A nanobody against a thioredoxin-like fold domain-containing protein

The starting design is a 117-residue nanobody (VHH) with this sequence: EVQLVESGGGLVQPGRSLTLSCAASGFTVSSYIMGWYRQAPGKQRELVAAIDGDRPLYADSVKGRFTISRDNAKNSIYLQMNSLRPEDTALYYCAAFDLYTGEPKYWGQGTQVTVSS

Its target is a thioredoxin-like fold domain-containing protein, possibly a single domain of it: MGKLILLKKHNCTGCELVDLYLTNEGIHYHTYDVEAAPELAAKYGVMSVPVLLKLDDEGEEVDRIVGYAPDAISQMIE

Modelled complex:
Amino acid sequence: MGKLILLKKHNCTGCELVDLYLTNEGIHYHTYDVEAAPELAAKYGVMSVPVLLKLDDEGEEVDRIVGYAPDAISQMIE
Amino acid sequence: EVQLVESGGGLVQPGRSLTLSCAASGFTVSSYIMGWYRQAPGKQRELVAAIDGDRPLYADSVKGRFTISRDNAKNSIYLQMNSLRPEDTALYYCAAFDLYTGEPKYWGQGTQVTVSS
Repeated sequence: MGKLILLKKHNCTGCELVDLYLTNEGIHYHTYDVEAAPELAAKYGVMSVPVLLKLDDEGEEVDRIVGYAPDAISQMIE
Repeated sequence: EVQLVESGGGLVQPGRSLTLSCAASGFTVSSYIMGWYRQAPGKQRELVAAIDGDRPLYADSVKGRFTISRDNAKNSIYLQMNSLRPEDTALYYCAAFDLYTGEPKYWGQGTQVTVSS
């Protein structure tokens, strides 16, 4: 299966909560700052952060979680 | 009127412990995600611990040393800080996070923790 990407920005408390949850659960993920790399937000149609994307090996989106949602995140990863 | 009031800060030597308290009024702590931030002068704030329902969450910088807890009867949260280090020196403040947006809705004024020989 592909990888997890958290789209985030500076001074985003919801992003901080999702980072804290993922780190605390030992989940491997990558982060991208949409202010530094706006092309990623455009590619996946992301209008606001945080968004946790699940991608396949080709970089295509197979699922997403918007906002801080631990139960949804747990289900997506399982 | 909504208030978050922190207490328990102080000056301590490295390796010692402190317990911070955050008493809430005007809202019920169990209805929010509650957290502890810290900020040292000239640095960005850091969310060091949060409690979501019964799920405590910790930043790697404090995991194993700090413990967050909630007492619903006292409408309060606590941060037990063990094995304190000089880099833990900061203004510590509690916050309540909105369940839908994850944005901080209420902030405390903070209590200073200084860890120095």

All structures and outcomes here are computed, so better and worse refer to predictions and not to measured affinities. Numbering runs sequentially along each chain, without an antibody scheme, and every replacement is in the nanobody.

The starting design sits against a mostly helical face. From CDR2, Leu57 lies against target Leu20, Tyr21 and Asn24, and the backbone of Tyr58 hydrogen bonds to that same asparagine. Arg55 leans on target Tyr21 and forms a salt bridge with target Asp71. The target's loop residue Tyr68 meets Ile33 of CDR1 and Asp52 of CDR2, the latter through a hydrogen bond as well as packing. From CDR3, Phe97 covers target Thr13 and Leu17, and Pro104 rests on the threonine. The framework takes part too: Tyr37 hydrogen bonds to target Glu16, Arg45 pairs with its charge, and Leu47 sits against target Glu16, Leu17 and Leu20. Each design is built on the best one so far, called the parent sequence, and compared with it.

Engineered into the starting design, Ile33Trp loosens predicted binding. Ile33 sits against target Tyr68, whereas the tryptophan variant cannot be placed reliably on the target. The indole may be too bulky for the space that isoleucine fills, and the replacement is dropped.

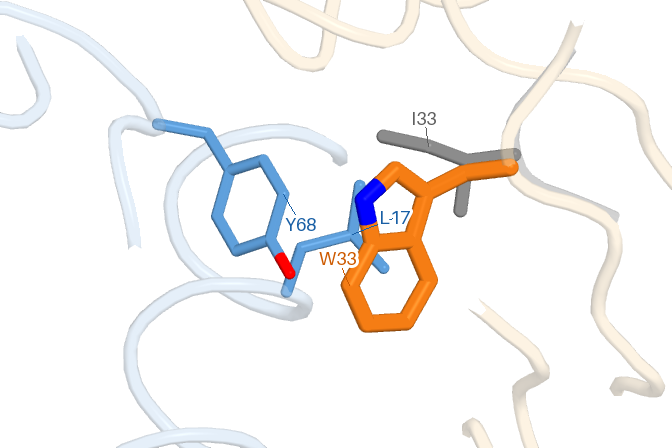
Ile33Trp is shown with target Leu17 and Tyr68, with the old side chain gray, the new one orange and the target's residues blue. The close-ups each come from a single predicted structure, whose polar contacts are dashed; only those that persist from model to model count as bonds in the text.

In the design carrying Arg55Trp and Gly102His, predicted recognition of the target is poorer. Trp55 gives up the arginine's packing on target Tyr21 and its salt bridge to target Asp71, and finds no lasting partner. Gly102 only grazes target Thr13, Gly14 and Leu17, while His102 hydrogen bonds through its backbone to target Thr13 and lies against target Leu17 and Tyr68. Nanobody Asp60 also reaches target Thr23. The loss at 55 may outweigh these gains, but the two effects cannot be separated. Neither replacement is kept.

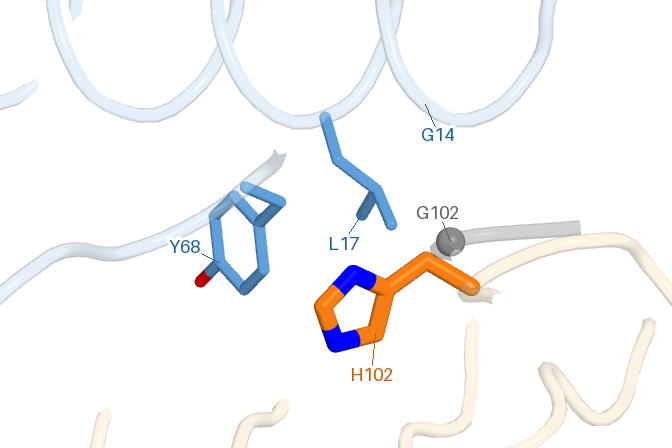
Gly102His is shown with target Gly14, Leu17 and Tyr68.

Predicted affinity after Leu57Ile stands far below that of the parent sequence. Leucine fits against target Leu20, Tyr21 and Asn24, but with isoleucine no dependable binding mode emerges. The two are alike in size and hydrophobicity, so shape is the likely cause: isoleucine branches next to the backbone, leucine one carbon farther out. Leu57 stays.

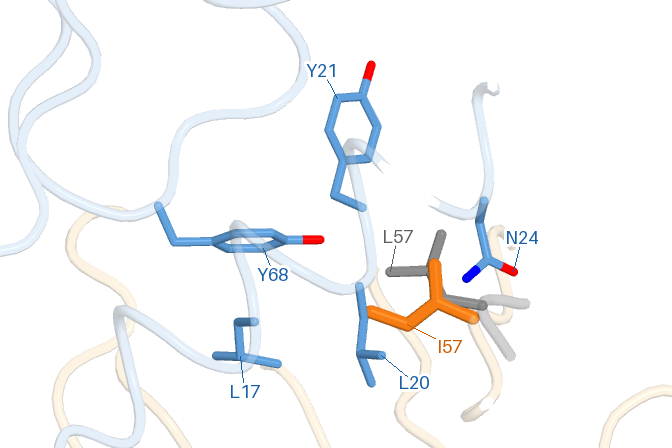
Leu57Ile is shown with target Leu17, Leu20, Tyr21, Asn24 and Tyr68.

Summed up in a word, the prediction for Leu99Ile with Tyr100Pro is neutral. Neither original CDR3 residue holds a consistent contact, and the new ones only brush target Tyr68, apparently too lightly to matter. The parent sequence is unchanged.

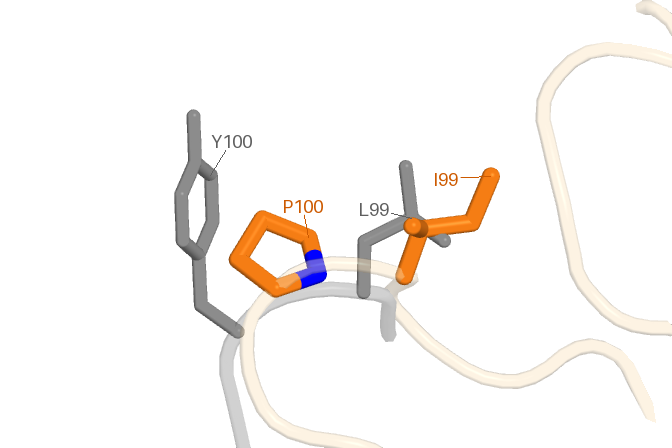
Leu99Ile and Tyr100Pro are shown, with no target residue near enough to draw.

Introduced alone, Tyr100Pro preserves predicted binding. Position 100 has no stable contact with the target as either tyrosine or proline, so the aromatic ring seems dispensable and the loop seems to tolerate a more restricted backbone. The replacement is not adopted.

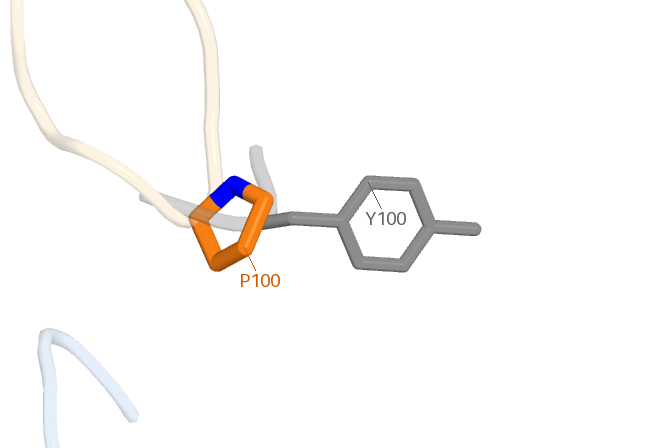
Tyr100Pro is shown, with no target residue near enough to draw.

In the Leu57Ile and Glu103Tyr design, computed recognition is much poorer. The parent has Leu57 seated on the target helix and Glu103 just skimming target Thr13, while the variant has no trustworthy placement. Leu57Ile alone already causes a large loss, so all this says of Tyr103 is that it does not rescue the design. Both are discarded.

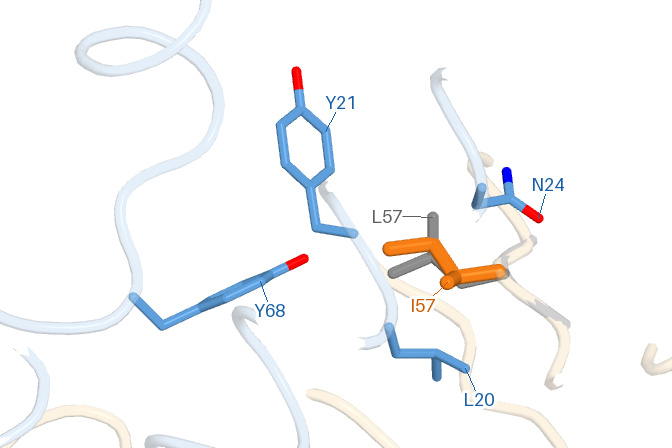
Leu57Ile is shown with target Leu20, Tyr21, Asn24 and Tyr68, with the variant laid onto the parent's pose.

Expected affinity after Leu57Tyr and Thr101Val stands below that of the parent sequence. Thr101 has no regular partner to lose, whereas Leu57 lies against target Leu20, Tyr21 and Asn24, which makes the tyrosine the likelier cause. The variant's position on the target is too uncertain to confirm this from contacts, and the parent stands.

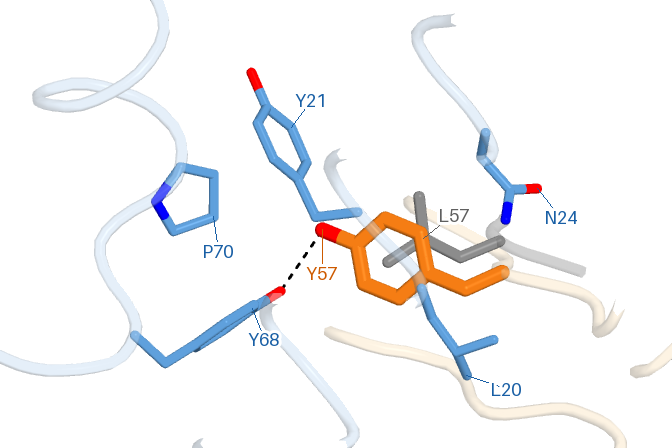
Leu57Tyr is shown with target Leu20, Tyr21, Asn24, Tyr68 and Pro70.

For Tyr58His with Glu103Ser, the one-word prediction is better. His58 keeps the hydrogen bond to target Asn24, as expected for a bond made by the backbone, and Ser103 skims target Thr13 just as the glutamate does. The contacts do not explain the gain. Both replacements enter the parent sequence.

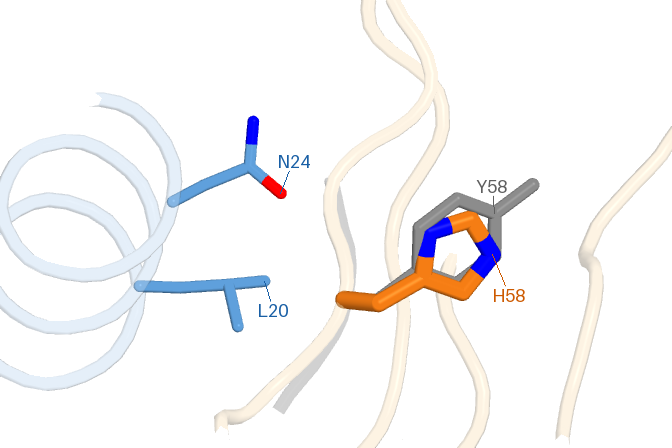
Tyr58His is shown with target Leu20 and Asn24.

Built into this new parent, Pro104Val tightens modelled binding. Valine still rests on target Thr13 and adds a backbone hydrogen bond to it. Nearby, Gly102 gains a backbone-to-backbone hydrogen bond with target Gly14, although Tyr37 loses its packing against target Glu16. Proline has no amide hydrogen to donate, so replacing it plausibly frees a donor and lets CDR3 settle onto the start of the target helix. Val104 is carried forward.

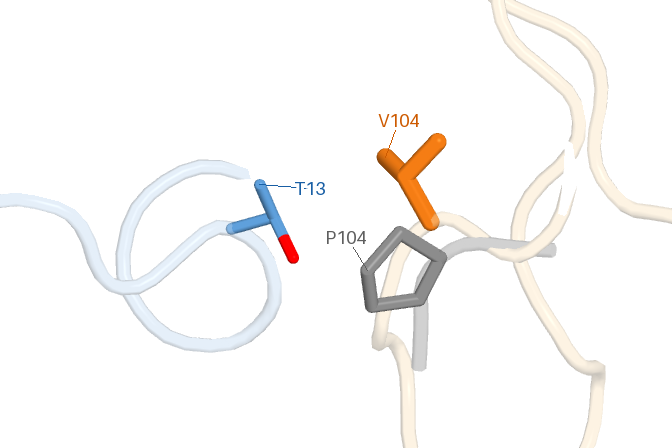
Pro104Val is shown with target Thr13.

In the His58Tyr design, which restores the original residue, predicted recognition is intact. Either residue bonds to target Asn24 through its backbone, so the choice of ring appears to matter little. This hints that Glu103Ser supplied the earlier paired gain, though the background now also includes Val104. The parent keeps His58.

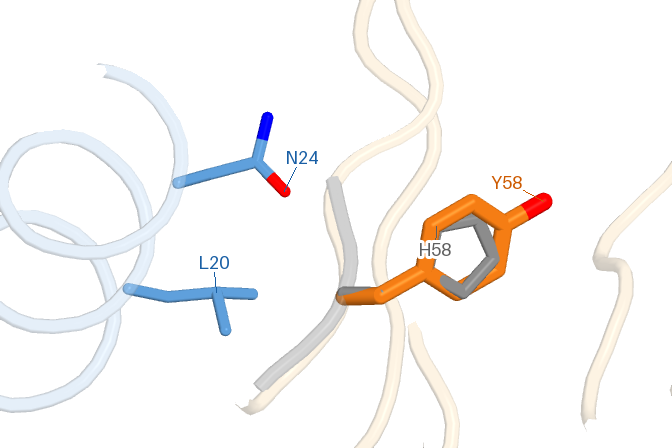
His58Tyr is shown with target Leu20 and Asn24.

Computed affinity after Leu57Val and Phe97Asn falls far below that of the parent sequence. Leu57 and Phe97 together cover the target helix from Thr13 to Asn24, and without them no convincing complex forms. Valine is shorter and branches at the backbone, and asparagine offers a small polar group where a ring met target Leu17. Either could be responsible, and both are dropped.

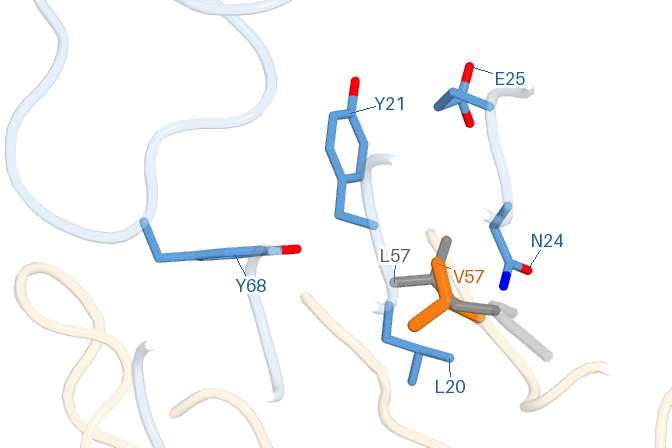
Leu57Val is shown with target Leu20, Tyr21, Asn24, Glu25 and Tyr68.

Put briefly, the prediction for Leu57Asp with Gly102Arg is far worse. The parent's packing at 57 and the bond from Gly102 to target Gly14 give way to a complex with no reliable geometry. Aspartate would put a charge against target Leu20 and Tyr21, and arginine might crowd the close approach of CDR3, but their shares of the loss are unknown. Neither is retained.

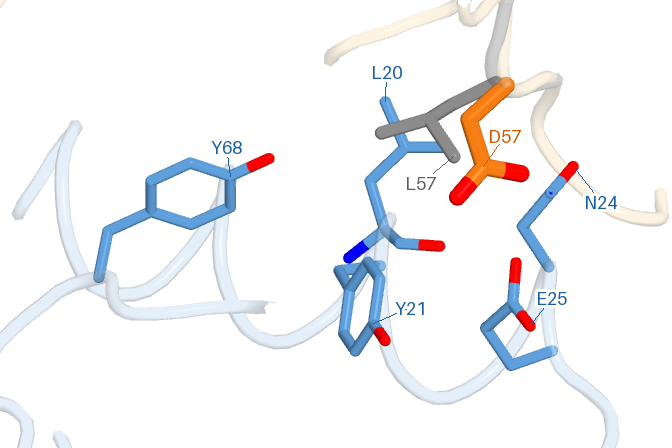
Leu57Asp is shown with target Leu20, Tyr21, Asn24, Glu25 and Tyr68, with the variant laid onto the parent's pose.

Engineered into the current parent, Leu99Ile and Tyr100Pro tighten predicted binding. Where Leu99 and Tyr100 make no lasting contact, Ile99 now lies against target Tyr68 and the backbone of Pro100 hydrogen bonds to that tyrosine's backbone. The same pair is neutral in the starting design, before His58, Ser103 and Val104 are present. A reasonable inference is that the intervening CDR3 changes position the loop so that the pair can reach the target. Both replacements join the parent sequence.

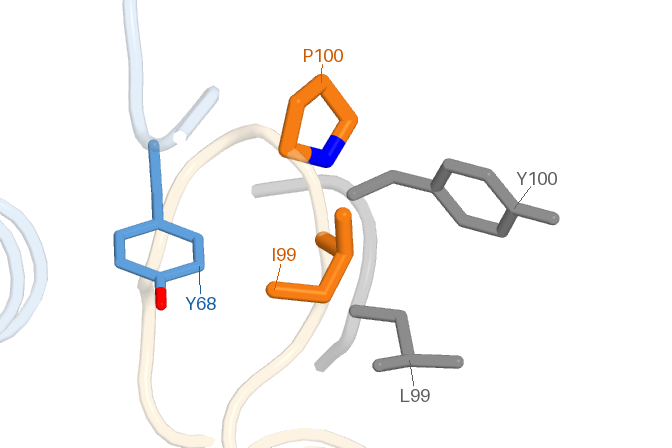
Leu99Ile and Tyr100Pro are shown with target Tyr68.

In the Ile33Trp and Phe97Ile design, modelled recognition is much poorer. In the parent, Ile33 now touches target Leu17 as well as Tyr68, and Phe97 covers target Thr13 and Leu17. The variant finds no settled placement. Trp33 is already unfavorable alone in the starting design, and removing the ring at 97 may compound that. The parent is kept.

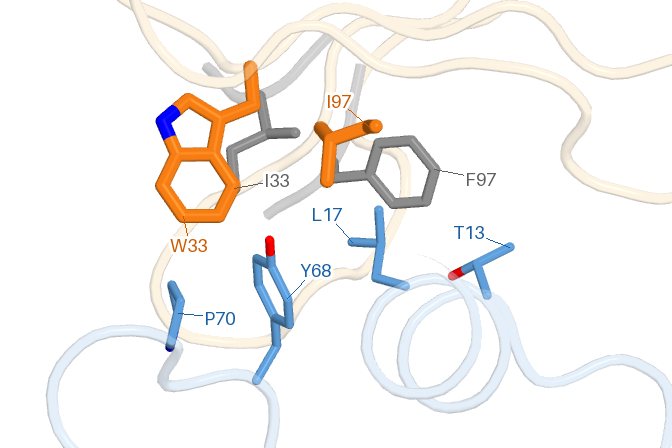
Ile33Trp and Phe97Ile are shown with target Thr13, Leu17, Tyr68 and Pro70.

Predicted affinity after Leu57Tyr and Gly102Asn sits below that of the parent sequence. Tyr57 keeps the leucine's partners and adds packing and a hydrogen bond with target Tyr68. Asn102 retains the backbone bond to target Gly14, touches target Pro50 and bonds to the backbone of target Tyr68. However, the bond from position 102 to target Thr13 disappears, as does the one from Pro100 to target Tyr68. The new side-chain contacts may come at the expense of a better backbone fit. Neither replacement is taken up.

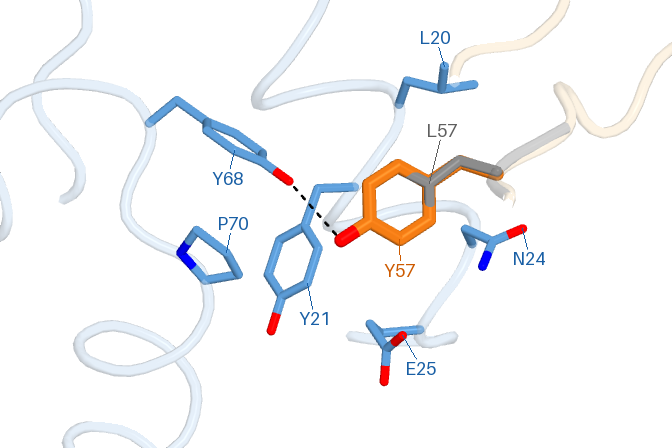
Leu57Tyr is shown with target Leu20, Tyr21, Asn24, Glu25, Tyr68 and Pro70.

The computed verdict on Phe97Ile with Val104Ile is far worse. Ile97 still meets target Thr13 and Leu17, but Ile104 loses the valine's backbone bond to target Thr13 and hardly reaches it. Nanobody Trp107 comes off the same threonine and Pro100 loses its bond to target Tyr68, while Arg55 picks up contact with target Pro70. These scattered losses suggest that CDR3 is unseated, though neither replacement is tested alone. Both are rejected.

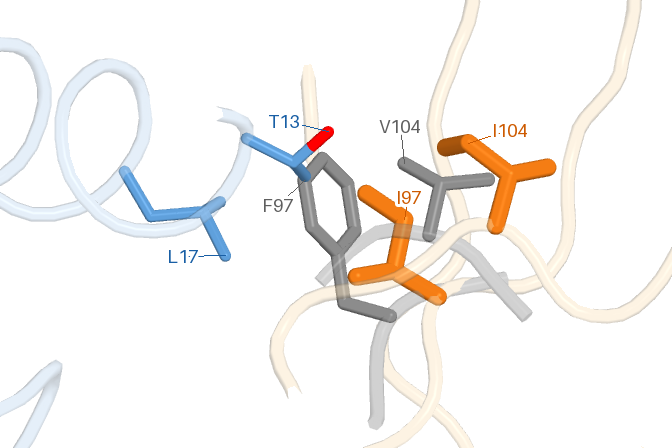
Phe97Ile and Val104Ile are shown with target Thr13 and Leu17.

Added to the parent sequence, Pro56Glu and His58Tyr preserve predicted binding. Position 56 only grazes target Asn24 as either residue, and the backbone bond from 58 to that asparagine persists. With the contacts essentially unchanged and nothing gained, the parent stands.

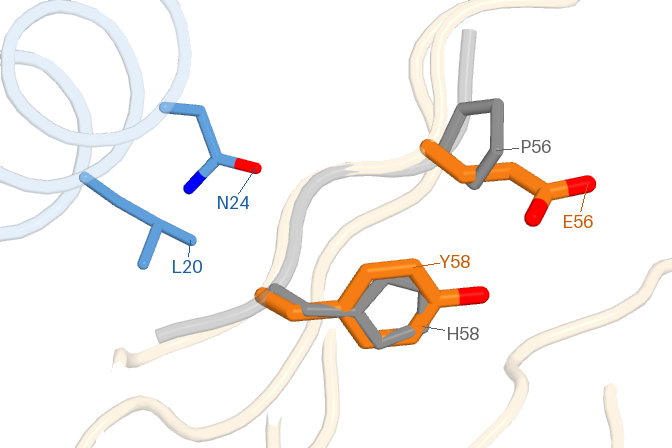
Pro56Glu and His58Tyr are shown with target Leu20 and Asn24.

The best design overall carries Tyr58His, Leu99Ile, Tyr100Pro, Glu103Ser and Pro104Val. It is predicted to be far better than the starting design, and its interface is modelled with confidence.

Its sequence is: EVQLVESGGGLVQPGRSLTLSCAASGFTVSSYIMGWYRQAPGKQRELVAAIDGDRPLHADSVKGRFTISRDNAKNSIYLQMNSLRPEDTALYYCAAFDIPTGSVKYWGQGTQVTVSS

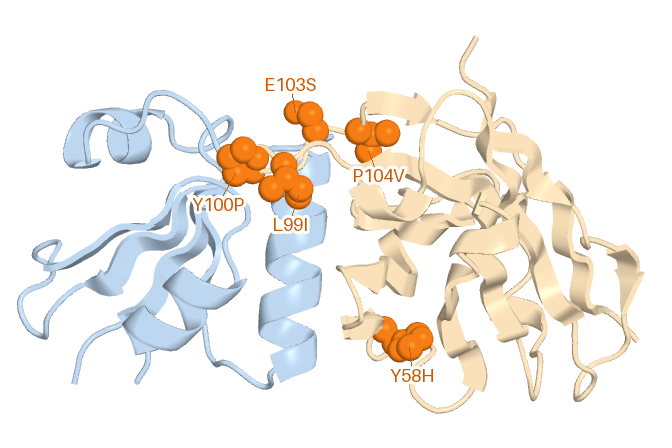
The whole final complex is shown with the target pale blue, the nanobody pale orange and the side chains that differ from the start as orange spheres.

Against this target, the predictions favor a closely fitted hydrophobic surface over target Leu17, Leu20, Tyr21 and Tyr68, supplied by nanobody Ile33, Leu47, Leu57, Phe97 and Ile99. The evidence is strongest for leucine at 57, where even isoleucine is very costly, and for isoleucine over bulky tryptophan at 33. Every design lacking Phe97 fares far worse, although each also carries another replacement. Around this surface, Tyr37 and Arg45 hold target Glu16 and Asp52 bonds to target Tyr68, but these positions are never varied. Arg55 still leans on target Tyr21 in the best design, without its original salt bridge.

In CDR3, the predictions favor residues that let the backbone reach the target: Pro100 at target Tyr68, Gly102 at target Thr13 and Gly14, and Val104 in place of proline at target Thr13, where framework Trp107 also rests. Serine at 103 may help, while 58 accepts histidine or tyrosine and 56 appears tolerant. They argue against reshaping the hydrophobic anchors, and against larger side chains that add contacts while displacing the loop's backbone hydrogen bonds. The loop's residues are best judged together, since Ile99 and Pro100 help only once other replacements are in place.